# Reading a Binder Interface: Changes Against an Exonuclease

The target is an exonuclease from Bacillota, an enzyme that removes nucleotides from the ends of nucleic acid chains. The sequence shown may be one domain of it.

Target sequence: MNYVVIDLEMCKVPKMYRNKMYKYATEIIEIGTVLLNEDFRQIATLRQYVHPEYGVLDHYISNLTGIQNVQIKNAPLLEEALKHLTNWLGDREYKIFAWSECDFAQLRREIKSKQIEDE

The site combines strands (Y3 to E9, E30 to L36, T45 to Y49, Y94 to A98), a helical stretch from E101 to K112, and loops around F40 and W99. It offers greasy and aromatic surface, such as V34, F97, W99 and F104, beside charged residues such as E30, R41, K95 and R108.

The binder is a 90-residue miniprotein.

Starting design: NSPIRVVEFSPAGFPKPSALSSMKGSKTRKYKEGGWPVRRITIRSKEALEEFLAFLRQLDEELEGTELPRLRRKTQRMIRRVERELRKFQ

Predicted structure:
């Protein structure tokens, strides 16, 4: 049994950019993942920047996270990032943990809102 | 002041108990959120907190020099929270 620890960073979605397709205040801009073996030793890491479809990375969040607009501007959209993550994890049996309930809630909201199917 | 909690997510349904959820003094709450099984693990006892702290310290070492500085920072923050909780057992 392998273990996965996942971490998300988010930007804000200004109220004027929210609509029927996406009504939430935050949007993912980075997915960090560490894969651990049964003894909790690192097997691999994957850091992915994500291009937000609705949100904006302001200087406050950029300063707080250290993530720059140029990094997310050139990044794939969430669907492509999740496909890469799935391929990276492979067919191994694993359990996924996060330090924050908000991360799972955000991921689920975006998957549904963006009609991403292949989890 | 907040309880120490870890969230476990299983896309393949309800797995057998995790290593974290089998620790003495932890509590597991199962529920469905948007059709996805989620397990919330609350770590309360001194023994469980000590085991979690050992895991977090190992993870912090494993993350050194990786491209995951933000996960490492959050892991270090959790270490400090667990250390504060353990001081309550003085």
């Amino acid at each position: 049994m392998n273990y996965v620890v996942i971490d998300l960073e988010m930007c804000k979605v200004p109220k004027m950019y929210r609509n029927k397709m996406y009504k939430y205040a935050t949007e993912i801009i980075e997915i960090g993942t560490v894969l651990l073996n049964e003894d909790f030793r690192q097997i691999a890491t994957l850091r992915q920047y994500v291009h937000p479809e609705y949100g904006v990375l302001d200087h406050y969040i950029s300063n707080l996270t250290g993530i720059q607009n140029v990094q997310i501007k050139n990044a794939p959209l969430l669907e492509e990032a999740l496909k890469h993550l799935t391929n990276w994890l492979g067919d191994r049996e694993y359990k996924i943990f996060a330090w924050s309930e908000c991360d799972f809630a955000q991921l689920r909201r975006e998957i549904k809102s963006k009609q991403i199917e292949d989890e | 002041n907040s309880p120490i909690r870890v969230v476990e997510f299983s896309p393949a349904g309800f797995p057998k108990p995790s290593a974290l959820s089998s620790m003495k003094g932890s509590k597991t709450r199962k529920y469905k959120e948007g059709g996805w099984p989620v397990r919330r693990i609350t770590i309360r006892s001194k023994e469980a907190l000590e085991e979690f702290l050992a895991f977090l310290r190992q993870l912090d070492e494993e993350l050194e020099g990786t491209e995951l500085p933000r996960l490492r920072r959050k892991t270090q923050r959790m270490i400090r929270r667990v250390e504060r909780e353990l001081r309550k057992f003085q």

Its first strand pairs with the target strand at I96 and A98. Its first helix lies against L36, F40 and W99, and its second reaches D7, E9 and T65. Structures and binding outcomes alike are computed predictions, not measurements.

In each trial, the baseline is the best design so far.

## Trial 1: P17->Q/Q58->D

Problem: Binder P17 makes only marginal contact with target K95. Binder Q58, on the first helix, hydrogen-bonds through its side chain to the backbone of target D39 and F40, and packs on F40. In terms of predicted binding, is P17->Q/Q58->D an improvement or a regression over the baseline?

Solution: A regression, by prediction. Q17 gains a backbone hydrogen bond to K95, but D58 keeps no steady contact. Losing the Q58 anchor is a plausible reason, though the paired changes cannot prove it. The starting design remains the baseline.

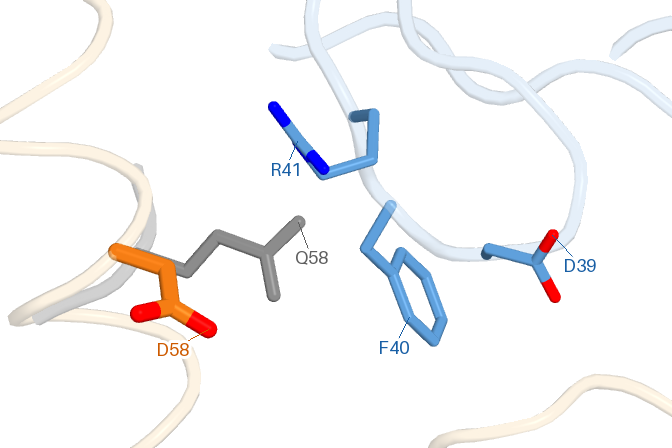
Q58->D near target D39, F40 and R41, with the old side chain gray, the new one orange and the target's residues blue. Each close-up shows one of several predicted models, with close polar atoms joined by dashes; the text follows the consensus of the predictions, so the two can differ.

## Trial 2: L20->N/E33->S/R70->F/L71->Q

Problem: Binder L20 packs on target F97, and E33 forms a salt bridge with R108. R70 packs on E9, T65 and I67, pairs with E30 and bonds to the backbone of T65. L71 packs on V5, D7 and V34. Should this variant be prioritized when choosing which binders to make?

Solution: No, deprioritize it; predicted binding falls. N20 and S33 hold no steady contact. F70 still packs well, and Q71 gains hydrogen bonds to W99 and to the backbone of V5 and G32, but loses V34. The uncharged S33 and F70 cannot replace the lost salt bridges, which may outweigh those gains. The baseline is unchanged.

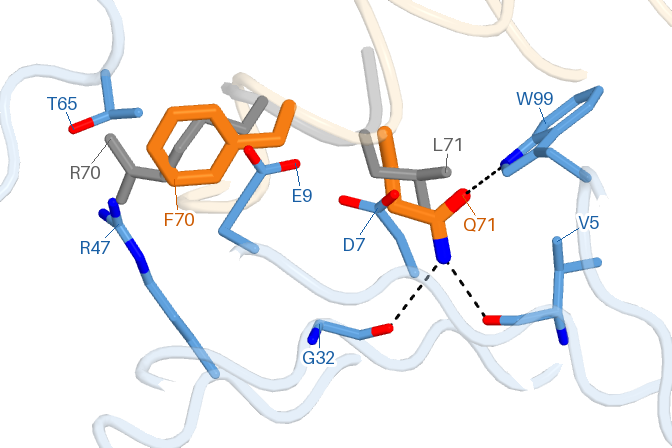
R70->F and L71->Q near target V5, D7, E9, G32, R47, T65 and W99.

## Trial 3: E33->Q/L68->R

Problem: Binder E33 pairs with target R108. Binder L68, in the loop before the second helix, packs on G32, V34, T45 and R47. Evaluate how E33->Q/L68->R affects the binder.

Solution: It is predicted to underperform the baseline by a wide margin. The model gives no reliable placement, so the new contacts cannot be read. One inference is that a charged arginine suits the nonpolar surface of V34 less well than leucine does. The baseline stays.

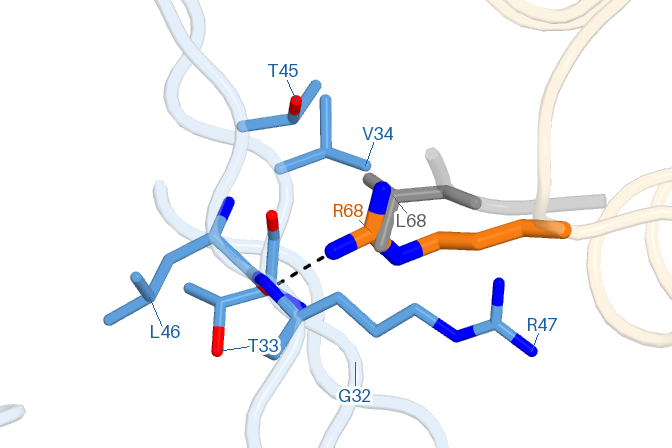
L68->R near target G32, T33, V34, T45, L46 and R47.

## Trial 4: V7->L/F9->Y

Problem: Both residues sit on the binder's first strand. V7 shares a backbone hydrogen bond with target A98 and packs on E101 and F104. F9 does the same with I96, and packs on I96 and F104. Does V7->L/F9->Y make the binder stick better to the target?

Solution: Yes, it is predicted to improve binding. L7 and Y9 keep the same listed contacts. Elsewhere, binder S10 gains a hydrogen bond to K95 and K16 a salt bridge with E93, while W36 loses its contact with E119. The contacts at the changed positions do not explain the gain. This variant becomes the baseline.

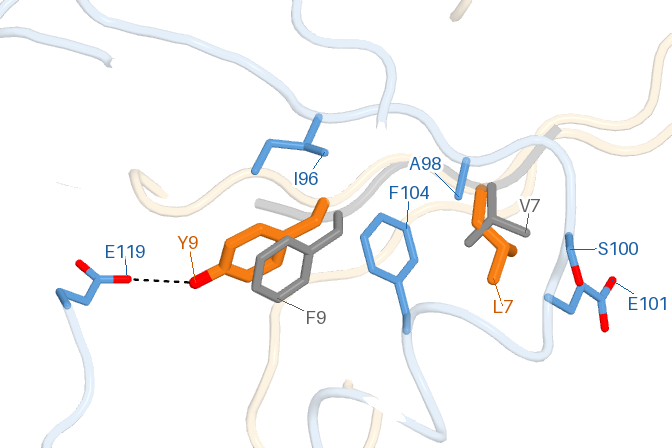
V7->L and F9->Y near target I96, A98, S100, E101, F104 and E119.

## Trial 5: K16->P/Q58->R

Problem: Binder K16 packs on target M1, pairs with E93 and makes a backbone hydrogen bond to K95. Q58 still bonds to the backbone of D39 and F40. Is K16->P/Q58->R a predicted improvement or a regression?

Solution: A regression, by prediction. P16 only grazes K95, and R58 now packs on target R41. Two positive charges close together probably repel, but the change at 16 came along too. The trial 4 design stays the baseline.

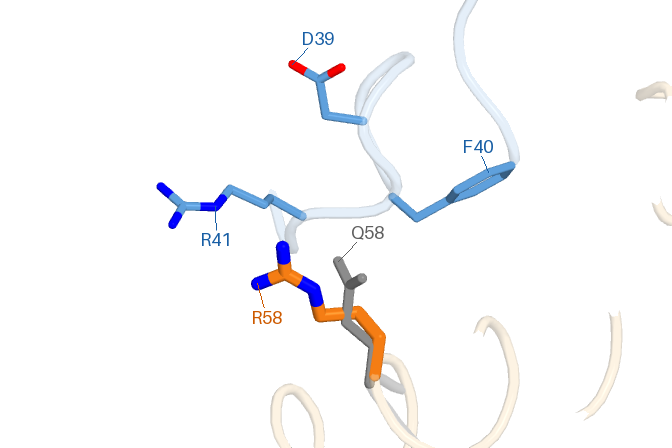
Q58->R near target D39, F40 and R41.

## Trial 6: P11->V/E62->Q

Problem: Binder P11 packs on target Y94. Binder E62 packs on R41 and Q42, forms a salt bridge with R41 and bonds to the backbone of Q42. Should P11->V/E62->Q be prioritized?

Solution: No, deprioritize it; binding is expected to fall. V11 still packs on Y94. Q62 drops the salt bridge but bonds to the backbone of F40 and Q42. Away from the changes, K16 loses its contacts with M1 and E93. Much of the local contact survives, so the drop is not clearly explained. The baseline stays.

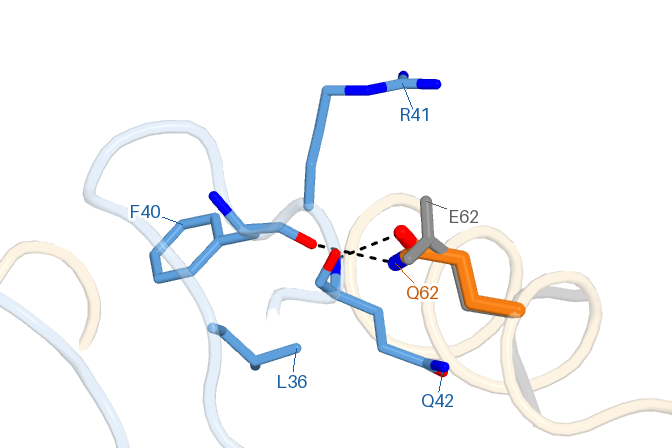
E62->Q near target L36, F40, R41 and Q42.

## Trial 7: V6->M/A19->M/R40->L/L63->F

Problem: Binder V6 packs on target F97 and W99. A19 packs on Y3 and F40 and makes a backbone hydrogen bond to Y3. R40 pairs with E101, and L63 packs on V34. Evaluate how the four changes affect the binder.

Solution: The variant is predicted to underperform the baseline, and by a lot. Again there is no dependable pose to read. M6 and F63 are bulkier than the residues they replace and may fit poorly, but four simultaneous changes leave the cause open. The baseline stays.

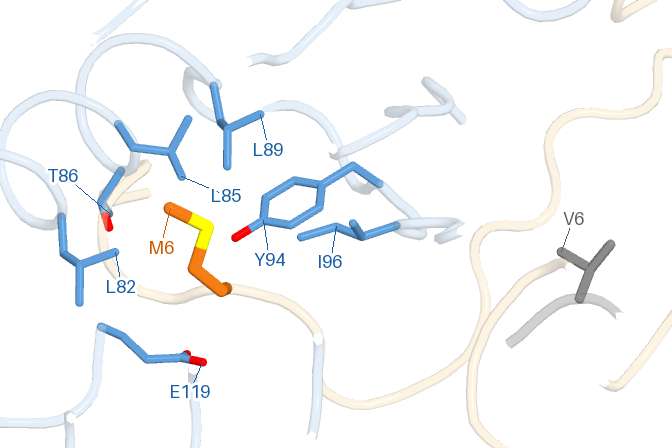
V6->M, laid onto the earlier design's pose, near target L82, L85, T86, L89, Y94, I96 and E119.

## Trial 8: L7->V/Y9->F/K16->E

Problem: Positions 7 and 9 return to their starting residues. Binder L7 and Y9 pair with the backbone of target A98 and I96, and both pack on F104. K16 touches M1, E93 and K95. Does this variant stick better?

Solution: No, it is predicted to make binding worse. V7 and F9 keep their listed contacts, while E16 has none that is steady. Glutamate carries the same charge as target E93, a likely handicap there, though the other two changes may contribute. The trial 4 design remains the baseline.

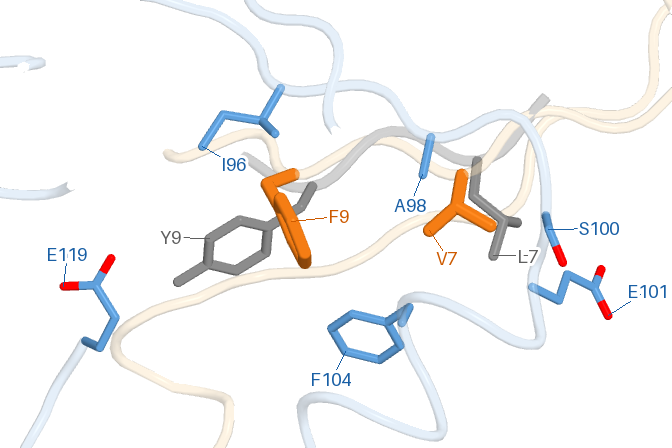
L7->V and Y9->F near target I96, A98, S100, E101, F104 and E119.

## Trial 9: L7->M/L59->D/E62->D/L68->Q

Problem: Binder L7 packs on target E101 and F104, and L59 on L36 and W99. E62 pairs with R41, and L68 packs on G32, V34, T45 and R47. Is the variant a predicted improvement or a regression?

Solution: A large regression, by prediction. No trustworthy pose emerges. D59 would set a charge against nonpolar L36 and W99, a probable contributor, but the four changes cannot be separated. The baseline stays.

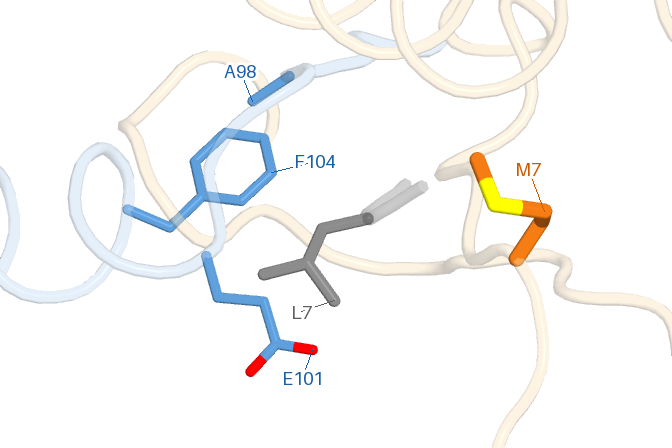
L7->M, laid onto the earlier design's pose, near target A98, E101 and F104.

## Trial 10: K16->P/A19->P/R40->I/E62->Q

Problem: Binder K16 touches target M1, E93 and K95. A19 packs on Y3 and F40, with a backbone hydrogen bond to Y3. R40 pairs with E101, and E62 with R41. Should this variant be prioritized?

Solution: Yes, prioritize it; predicted binding rises. P16 keeps M1 and the backbone bond to K95, P19 keeps its packing, and Q62 bonds to the backbone of F40 and Q42. I40 has no steady contact, but binder R5 now pairs with E101. G13 and F14 add backbone bonds to K95. These new contacts may offset the lost salt bridges; no single change earns the credit. This variant becomes the baseline.

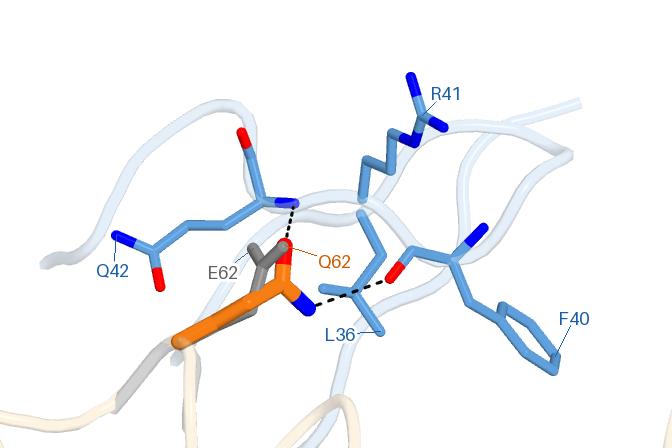
E62->Q near target L36, F40, R41 and Q42.

## Trial 11: E8->L/L59->H/R70->W/L71->T

Problem: Binder E8 packs on target K95 and F97, and L59 on V5 and W99. R70 pairs with E30 and bonds to the backbone of T65. L71 packs on V5, D7 and V34. Evaluate the effect of the four changes.

Solution: The variant is predicted to fall far short of the baseline. Its pose is too uncertain to interpret. W70 has no charge to pair with E30, one possible cause among several. The trial 10 design stays the baseline.

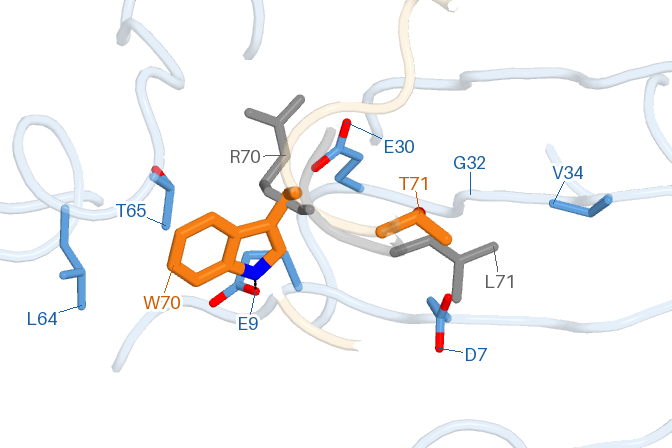
R70->W and L71->T near target D7, E9, E30, G32, V34, L64 and T65.

## Trial 12: P15->D/Q58->R

Problem: Binder P15 makes slight contact with target K95. Q58 bonds to the backbone of D39 and F40 and packs on F40. Does P15->D/Q58->R strengthen the predicted binding?

Solution: No, the prediction is weaker binding. D15 forms a salt bridge with K95, but R58 has no steady contact, and G13 and F14 lose their backbone bonds to K95. The missing Q58 contacts probably cost more than the new salt bridge returns. The baseline stays.

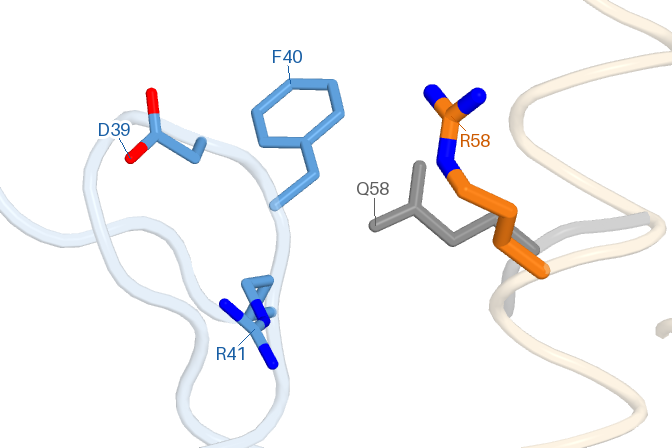
Q58->R near target D39, F40 and R41.

## Trial 13: Y9->F/E33->D/Q62->E

Problem: Binder Y9 pairs with the backbone of target I96 and packs on I96 and F104. E33 pairs with R108. Q62 packs on R41 and Q42 and bonds to the backbone of F40 and Q42. Is this a predicted improvement or a regression?

Solution: A regression, by prediction. F9 keeps its contacts, D33 pairs with both R108 and K112, and E62 pairs with R41. Elsewhere, R5 loses E101, and S10 and G13 lose K95. The changed positions look well engaged, so their contacts do not explain the result. The baseline stays.

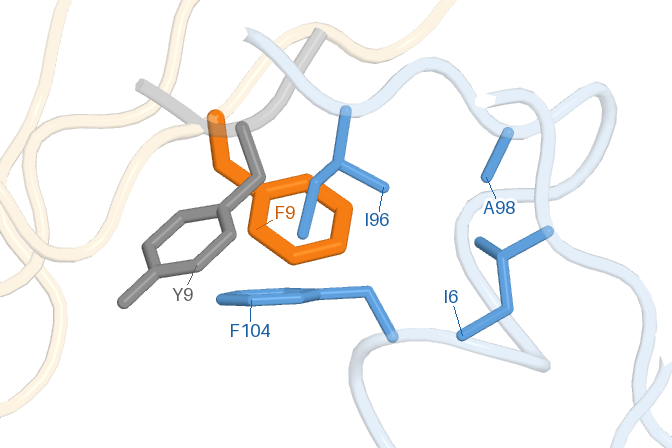
Y9->F near target I6, I96, A98 and F104.

## Trial 14: Y9->F/P15->D/Q62->E

Problem: Two changes repeat from trial 13, but P15->D replaces E33->D. Binder Y9 packs on target I96 and F104, P15 grazes K95, and Q62 contacts F40, R41 and Q42. Should this variant be prioritized?

Solution: Yes, prioritize it; binding is predicted to rise. F9 now packs on I6, I96, F104 and L107. D15 forms a salt bridge with K95, as does binder E8, and E62 pairs with R41. Opposite charges at D15 and K95 plausibly help, although keeping E33 could equally explain the contrast with trial 13. This variant becomes the baseline.

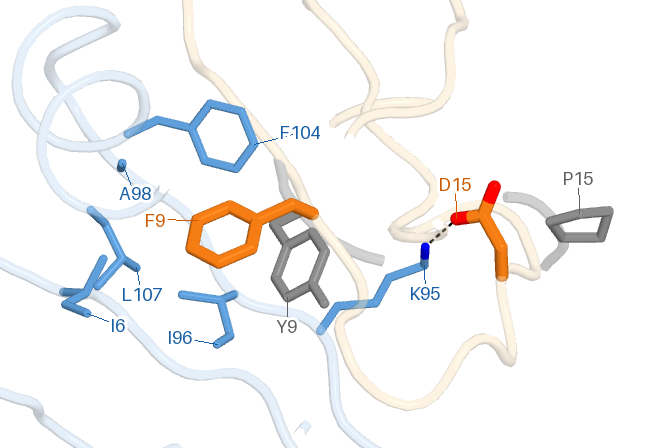
Y9->F and P15->D near target I6, K95, I96, A98, F104 and L107.

## Trial 15: L7->Q/F9->L/Y31->R

Problem: Binder L7 pairs with the backbone of target A98 and packs on E101 and F104. F9 packs on I6, I96, F104 and L107. Y31 lies at the edge of F104. Evaluate the effect of these changes.

Solution: The variant is predicted to underperform the baseline severely. Q7 keeps its contacts and adds a hydrogen bond to the backbone of E101. L9 packs only on F104, and R31 has no steady contact. Losing the aromatic ring at 9 is a likely factor, not an isolated one. The baseline stays.

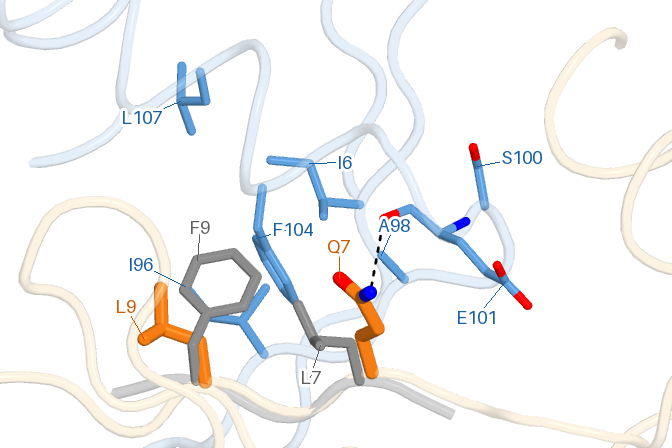
L7->Q and F9->L near target I6, I96, A98, S100, E101, F104 and L107.

## Trial 16: E8->W/E67->H/R70->H

Problem: Binder E8 packs on target K95 and F97 and pairs with K95. E67 packs on R47. R70 pairs with E30, bonds to the backbone of T65 and packs on E9, T65 and I67. Does this variant stick better?

Solution: No, binding is predicted to be much worse. W8 keeps the packing but not the salt bridge. H67 has only a glancing contact with R47, and H70 holds E30 by a hydrogen bond instead of a salt bridge. Weaker charge pairing is the likely theme, shared among three changes. The trial 14 design remains the baseline.

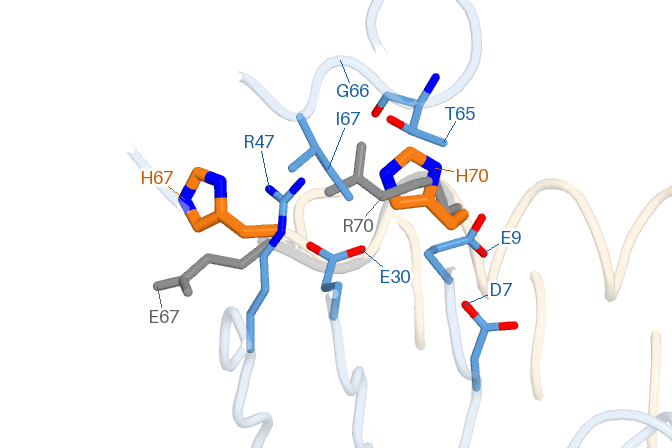
R70->H and E67->H near target D7, E9, E30, R47, T65, G66 and I67.

## The final design

The trial 14 design is the overall best, predicted to bind far better than the start. It differs from the start by V7->L/P15->D/K16->P/A19->P/R40->I; positions 9 and 62 are back to F and E.

Final design: NSPIRVLEFSPAGFDPPSPLSSMKGSKTRKYKEGGWPVRIITIRSKEALEEFLAFLRQLDEELEGTELPRLRRKTQRMIRRVERELRKFQ

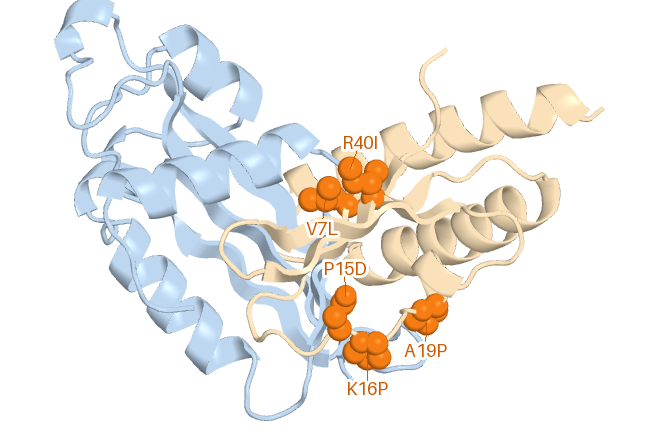
The whole final complex, target pale blue and binder pale orange, with the side chains that differ from the start as orange spheres.

## What this target wants from a binder

The predictions favor a first strand that pairs with target I96 and A98, with leucine at binder position 7 and an aromatic residue at 9. Whether F or Y is better at 9 stays open, since each appears in an improved design. Near K95, negative charge suits positions 8 and 15, though D15 also appears in a losing pair. Proline is accepted at 16, where glutamate appears only in a losing variant.

On the first helix, Q58 looks worth keeping: all three trials that replace it, with D or R, are predicted to lose. L59 suits the greasy surface at L36 and W99. At 62, E and Q each appear in winning and losing variants, so neither is clearly preferred.

Around the second helix, leucine at 68 and 71 fits the surface near V34, and R70 answers E30. E33 faces R108, and every trial that changes it is predicted to lose.

What to avoid, then, is polar or charged replacements at 59 and 68, and loss of charge at 8, 33 and 70. None of these changes was tried alone, so each lesson is a lead to test, not a rule.